The target is a CinA C-terminal domain-containing protein from Veillonellaceae.

Target sequence: MNNQYMKMNISHKNIEDLSKLLIEEIVNRNLLLCTAESCTGGLLAKILTDMPGSSVYFKGGIVAYWNEIKNKVLKVKQETLNRYTAVSSFVAIEMAIGVRKIYQCDLSIAITGYAGPGLGERGEEPGLVYIAISEPSGTQVYEEHFEGDRDSIRNKSVLKAMIHTLEYIYEFNLRR

Starting binder sequence: MLRALRLKLGPNSEPAIVSRDGDTAIVYIILRDPDDPDDYEYYEATVIDHGDDDSFTVTDVERR

Predicted starting complex, target first:
Amino acid sequence: MNNQYMKMNISHKNIEDLSKLLIEEIVNRNLLLCTAESCTGGLLAKILTDMPGSSVYFKGGIVAYWNEIKNKVLKVKQETLNRYTAVSSFVAIEMAIGVRKIYQCDLSIAITGYAGPGLGERGEEPGLVYIAISEPSGTQVYEEHFEGDRDSIRNKSVLKAMIHTLEYIYEFNLRR
Amino acid sequence: MLRALRLKLGPNSEPAIVSRDGDTAIVYIILRDPDDPDDYEYYEATVIDHGDDDSFTVTDVERR
Repeated sequence: MNNQYMKMNISHKNIEDLSKLLIEEIVNRNLLLCTAESCTGGLLAKILTDMPGSSVYFKGGIVAYWNEIKNKVLKVKQETLNRYTAVSSFVAIEMAIGVRKIYQCDLSIAITGYAGPGLGERGEEPGLVYIAISEPSGTQVYEEHFEGDRDSIRNKSVLKAMIHTLEYIYEFNLRR
Repeated sequence: MLRALRLKLGPNSEPAIVSRDGDTAIVYIILRDPDDPDDYEYYEATVIDHGDDDSFTVTDVERR
């Protein structure tokens, strides 16, 4: 199947259909998945575990709202938090690497962002979200600028994280 | 690009692609102490992908 054709197919799926496709690919490739979420509050983990038997592919997830939890649990460096704030490419990268190492999973997805309605620490508008995808060969981070209210931004974040994860899996033919 | 970078940098490195514009990428290189995985350093670098497998140039390397 052509990669361009797969990317077009991915972009037209709703959350439910997309999650089923992602889970199918993860299982077929013998990957163990984990998550680190901030602004989405566990919504990604919830969607990924809606299917019965999810323990076959989902190892666990961490919801890290406070910087203290990002530092103490996910091992995000305090210097990174101080220099770049929690909503940054650097923190997203470190969250993804951190949860992957803690759970010893094959693939991790991290989300940190400003869902609103308030502005970020440095005046950032709601909708700024970083999504990081990490596996043993490295990490890729994506900067997103979503529109909408808090609920819409959180849902768009989860949707886009799954899209990016599928595209990453296909591009690198990721498997264990 | 990620896998080629990791192979050249060694087993204690984890590259992260932050942004890409054509054949040029901004990359963070995370180097870990093999005896303490919580003790690591960050480098920011520009990587130019020359289109062949394992053919790229790393420039503008800065420790963070």

All structures here are modeled, and each verdict on binding is a prediction drawn from the modeled interface, not a measurement.

What happens with glutamine in place of Tyr42, on the binder's third strand? The change is predicted to be neutral, so the starting design remains the parent, the best design so far. Tyrosine lies against the target's Phe90 and Glu94, whereas glutamine hydrogen-bonds to Thr80 and Glu94, perhaps an even trade of packing for polar contact.

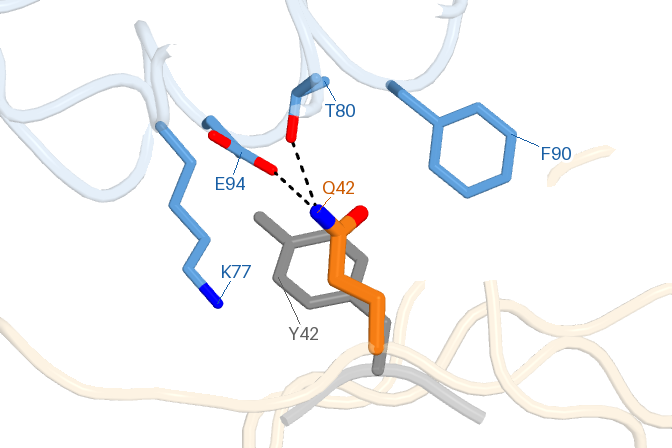
Glutamine (orange) in place of the binder's Tyr42 (gray), with target residues Thr80, Phe90 and Glu94 in blue. These views use one predicted model apiece and draw its polar contacts as dashes; the text follows the consensus of the predictions, so the two can differ.

How does glutamine fare in place of Tyr40, on the same strand? Again the prediction is neutral, and the parent stands. Contact with the target's Lys77 fades and a backbone hydrogen bond is lost elsewhere, but new contacts by the binder's Val18, Tyr28 and Glu44 may compensate.

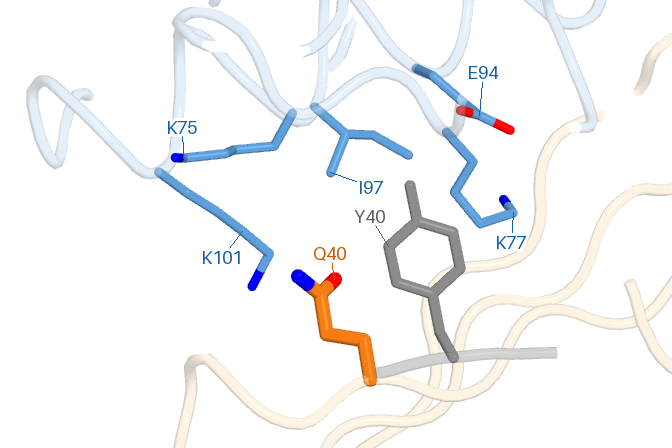
Glutamine in place of Tyr40, with the target's Lys77, Ile97 and Lys101.

What about valine in place of Ile17, on the binder's first strand? It is predicted to be neutral and is not kept. Isoleucine makes backbone hydrogen bonds with the target's Thr139 and Val141 and rests on Gln140. Valine only grazes that strand, so the contacts do not explain the even result.

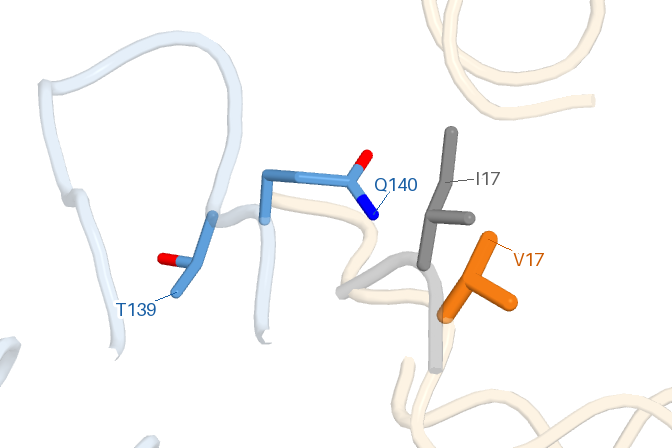
Valine in place of Ile17, with the target's Thr139 and Gln140.

What follows from tyrosine in place of Arg32, on the second strand, together with leucine in place of Arg64, at the binder's tail? The pair is predicted to be beneficial and gives a new parent. The arginines sit near positive target residues, Lys101 and Arg83 respectively. Now Tyr32 hydrogen-bonds to that lysine, and Leu64 meets the target's Phe90. Relief of charge repulsion is a likely reason, though this round cannot divide the credit.

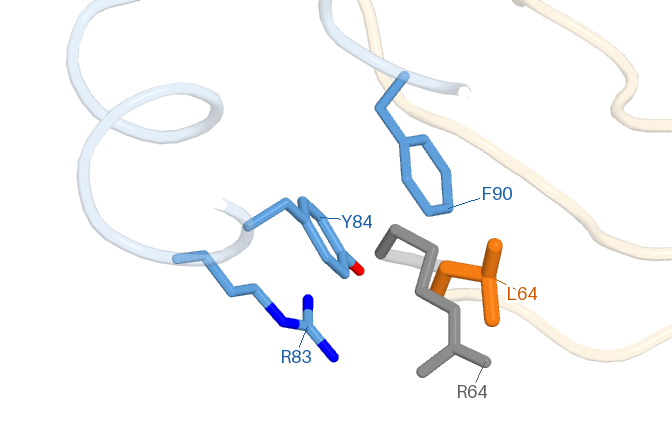
Leucine in place of Arg64, with the target's Arg83, Tyr84 and Phe90.

How does the binder respond to valine in place of Arg6, in its helix, and tryptophan in place of Tyr32? Together they are predicted to be deleterious, and both are dropped. Valine still touches the target's Ser137, but its side chain cannot replace arginine's hydrogen bond to the Pro136 backbone. The target's Lys101 also loses its hydrogen bond from binder position 32 and its salt bridge with the binder's Glu14. Either change could be responsible.

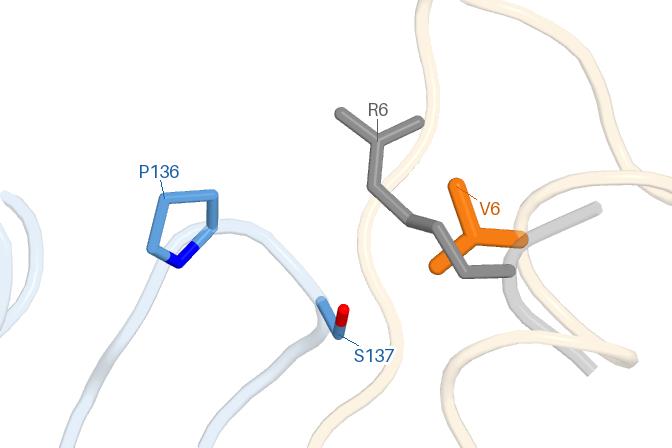
Valine in place of Arg6, with the target's Pro136 and Ser137.

What does aspartate do in place of Glu14, on the first strand? Its predicted effect is neutral, so glutamate stays. Glutamate forms salt bridges with Arg100 and Lys101 on a target helix. The shorter acid keeps the Lys101 bridge and leans on nearby Ile97, which seems to suffice.

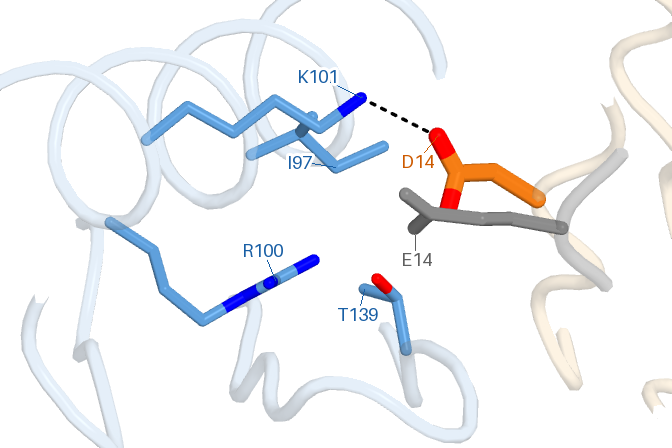
Aspartate in place of Glu14, with the target's Ile97, Arg100 and Lys101.

And leucine in place of Glu14? This is predicted to be deleterious and is set aside. Leucine fits against the target's Ile97 and Gly138 but has no charge to offer Arg100 or Lys101. Nonpolar contact appears a poor substitute for those salt bridges.

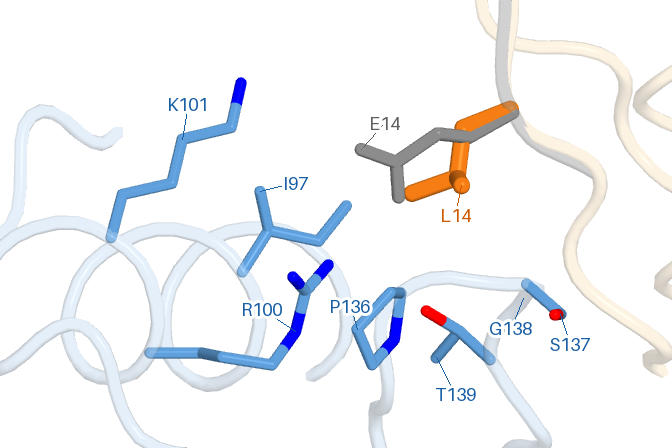
Leucine in place of Glu14, with the target's Ile97, Arg100, Lys101 and Gly138.

What comes of threonine in place of Tyr40? The change is predicted to be beneficial and joins the parent. In the outgoing parent, tyrosine touches the target's Lys77 and hydrogen-bonds to Glu94. Threonine makes no lasting contact, but the binder's Tyr28 now lies against Glu94 and hydrogen-bonds to it. Glutamine here was neutral, so removing the ring seems insufficient. Threonine, small and well suited to strands, may help its neighbors settle.

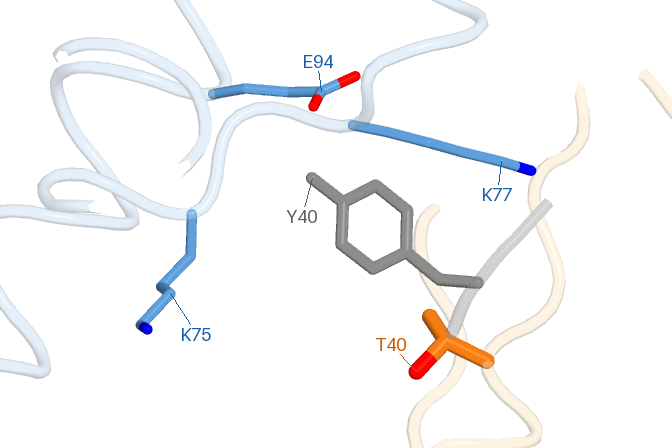
Threonine in place of Tyr40, with the target's Lys75, Lys77 and Glu94.

What if arginine returns in place of Tyr32? The reversal is predicted to be strongly deleterious, and tyrosine is retained. A ring resting on the target's Lys101 gives way to a positive charge beside that positive lysine. Made alone, this change shows that position 32 matters in its own right, probably through repulsion.

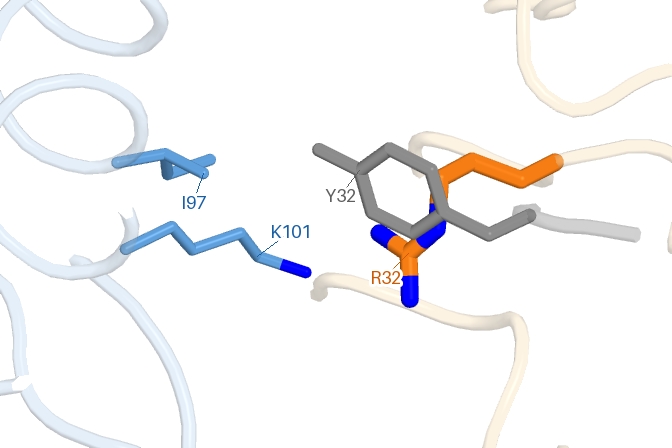
Arginine in place of Tyr32, with the target's Ile97 and Lys101.

How do histidine in place of Glu14 and threonine in place of Val18, both on the first strand, work out? The prediction is deleterious, so neither is kept. Histidine hydrogen-bonds to the target's Thr139 and threonine touches Val141, but the salt bridges to Arg100 and Lys101 vanish, and the binder's Tyr28 and Tyr32 lose contacts too. The missing acid is a plausible cause, although threonine may contribute.

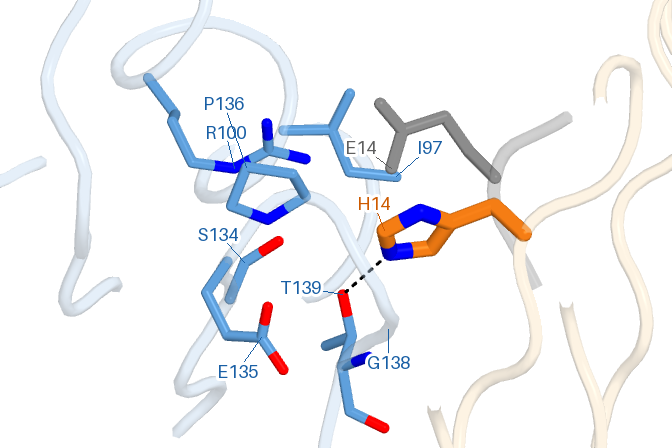
Histidine in place of Glu14, with the target's Ile97, Arg100, Gly138 and Thr139.

What is the effect of leucine in place of Val18 with glutamine in place of Tyr42? This combination is predicted to be beneficial, and both changes carry forward. Valine only skims the target's Phe90 and its neighbors, while the longer leucine packs against that ring. Position 42 loosens its contact with the target's Lys77, which gains a backbone hydrogen bond from the binder's Asp38. Gln42 alone was neutral, which points toward leucine, but that test used a different parent.

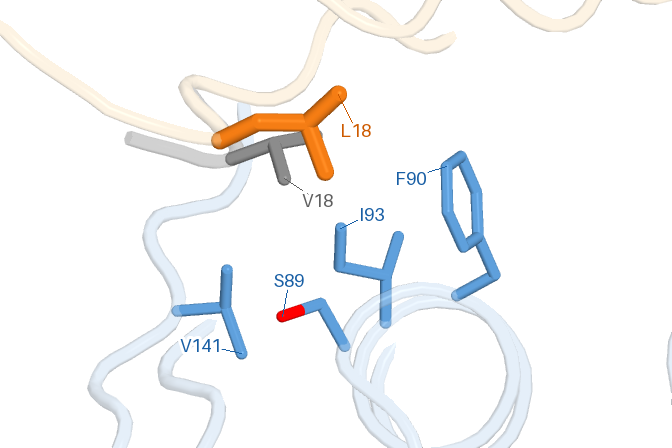
Leucine in place of Val18, with the target's Ser89, Phe90, Ile93 and Val141.

Where does valine in place of Ala16, in the first strand, lead? It is predicted to be deleterious, and alanine stays. Both residues touch the target's Ile93 and Thr139, but with valine the binder's Leu18 loses the target's Phe90, and the binder's Tyr28 loses its hydrogen bond. Extra bulk here may push the surrounding interface out of position.

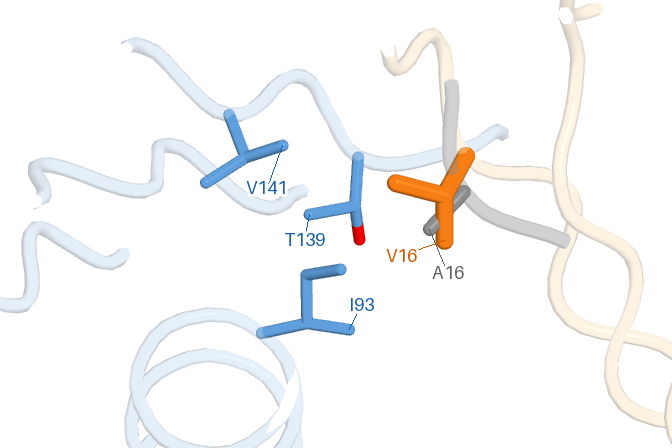
Valine in place of Ala16, with the target's Ile93, Thr139 and Val141.

What about valine in place of Glu14 plus lysine in place of Glu44, on the third strand? The pair is predicted to be strongly deleterious and is discarded. Valine keeps contact with the target's Ile97 but forfeits the salt bridges. Glu44 only brushes the target's Phe90, and lysine finds no stable partner. The lost bridges probably matter, but the contacts do not fully explain so large a drop.

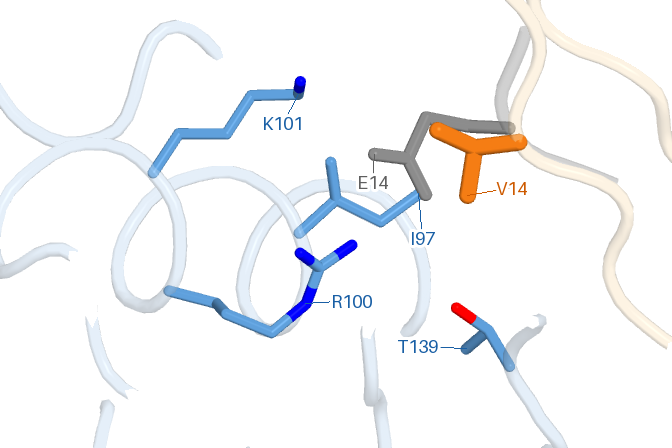
Valine in place of Glu14, with the target's Ile97, Arg100 and Lys101.

How does the tail take tyrosine in place of Leu64? A deleterious effect is predicted, leaving the parent as it is. Leucine makes only glancing contact in this parent, whereas tyrosine lies against the target's Tyr84 and Phe90 and hydrogen-bonds to Tyr84. These contacts do not account for the result, a reminder that touching more of the target need not help.

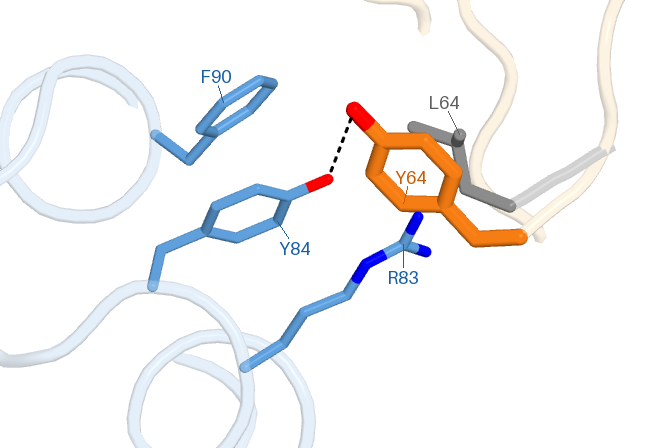
Tyrosine in place of Leu64, with the target's Arg83, Tyr84 and Phe90.

What results from serine in place of Pro15 and histidine in place of Ala16? They are predicted to be strongly deleterious, and neither is adopted. In the parent, the Pro15 backbone hydrogen-bonds to the target's Thr139, and alanine tucks in alongside. The variant cannot be placed reliably on the target, so its contacts are unknown. Crowding by histidine would fit the valine result at position 16, but losing proline's rigidity could also matter.

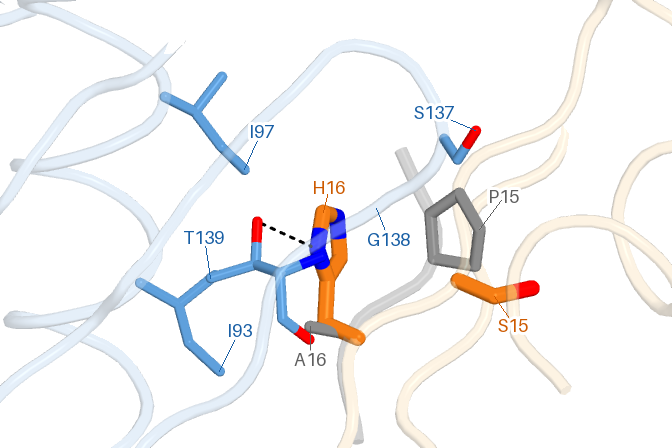
Serine in place of Pro15 and histidine in place of Ala16, with the target's Ile93, Gly138 and Thr139.

How does the design do with tyrosine in place of Glu14 and methionine in place of Leu18? This round is predicted to be deleterious, and the parent holds. Methionine touches the target's Phe90, as leucine does. Tyrosine preserves packing with the target's Ile97 and Lys101 but not the salt bridges, again suggesting that charge counts, though methionine's share is unknown.

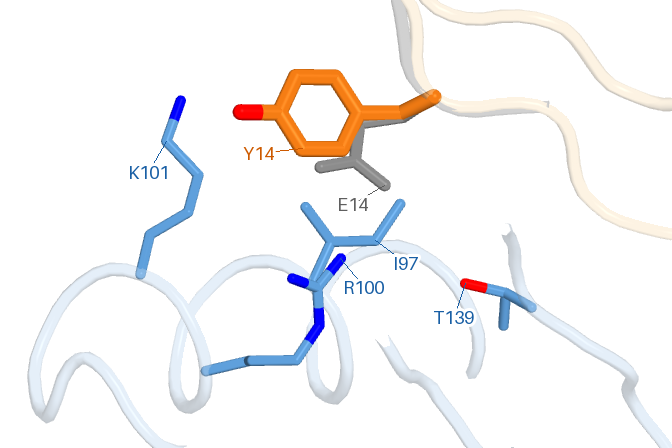
Tyrosine in place of Glu14, with the target's Ile97, Arg100 and Lys101.

What does aspartate in place of Glu14 do in the present parent? Once more it is predicted to be neutral, and glutamate remains. The binder's Ile30 and Tyr32 lose some packing, but aspartate bridges to both Arg100 and Lys101 of the target. Charge seems to matter more here than length.

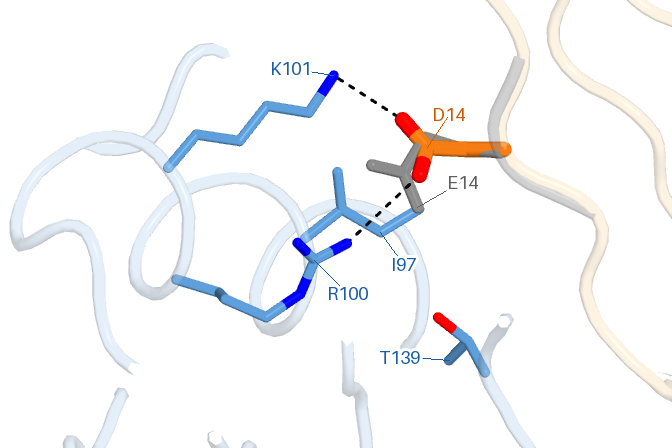
Aspartate in place of Glu14, with the target's Ile97, Arg100, Lys101 and Thr139.

The best design overall carries Leu18, Tyr32, Thr40, Gln42 and Leu64. It is predicted to be far better than the start, and its interface is modeled with confidence.

Final binder sequence: MLRALRLKLGPNSEPAILSRDGDTAIVYIILYDPDDPDDTEQYEATVIDHGDDDSFTVTDVERL

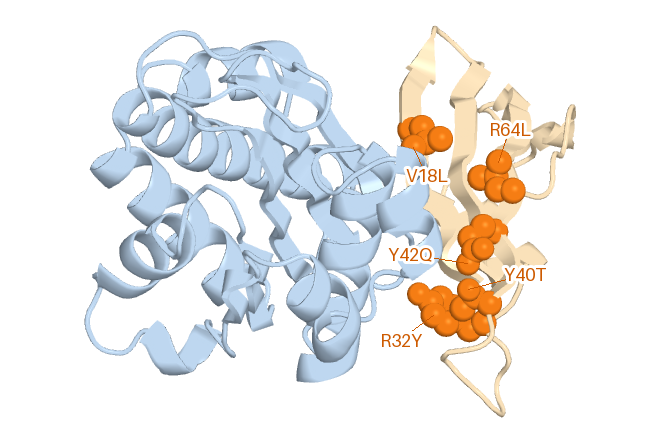
The final complex, with the target pale blue, the binder pale orange and the side chains that differ from the start as orange spheres.

The predictions favor a binder whose first strand pairs, through the backbone at positions 15 and 17, with the target's Thr139 and Val141. Along that strand they favor an acid at 14 for the target's Arg100 and Lys101, a small alanine at 16 against Ile93, and probably leucine at 18 to reach Phe90. On the second strand, Tyr28 meets the target's Phe90, Ile93 and Glu94, while an uncharged tyrosine at 32 suits Lys101. Threonine is preferred at 40 despite making no lasting contact, position 42 accepts tyrosine or glutamine, and leucine does better than tyrosine at 64. The binder's Arg6, which hydrogen-bonds to the target's backbone, may be worth keeping. Above all, the predictions argue against removing the negative charge at 14, adding bulk at 16, or placing a positive charge beside the target's Lys101.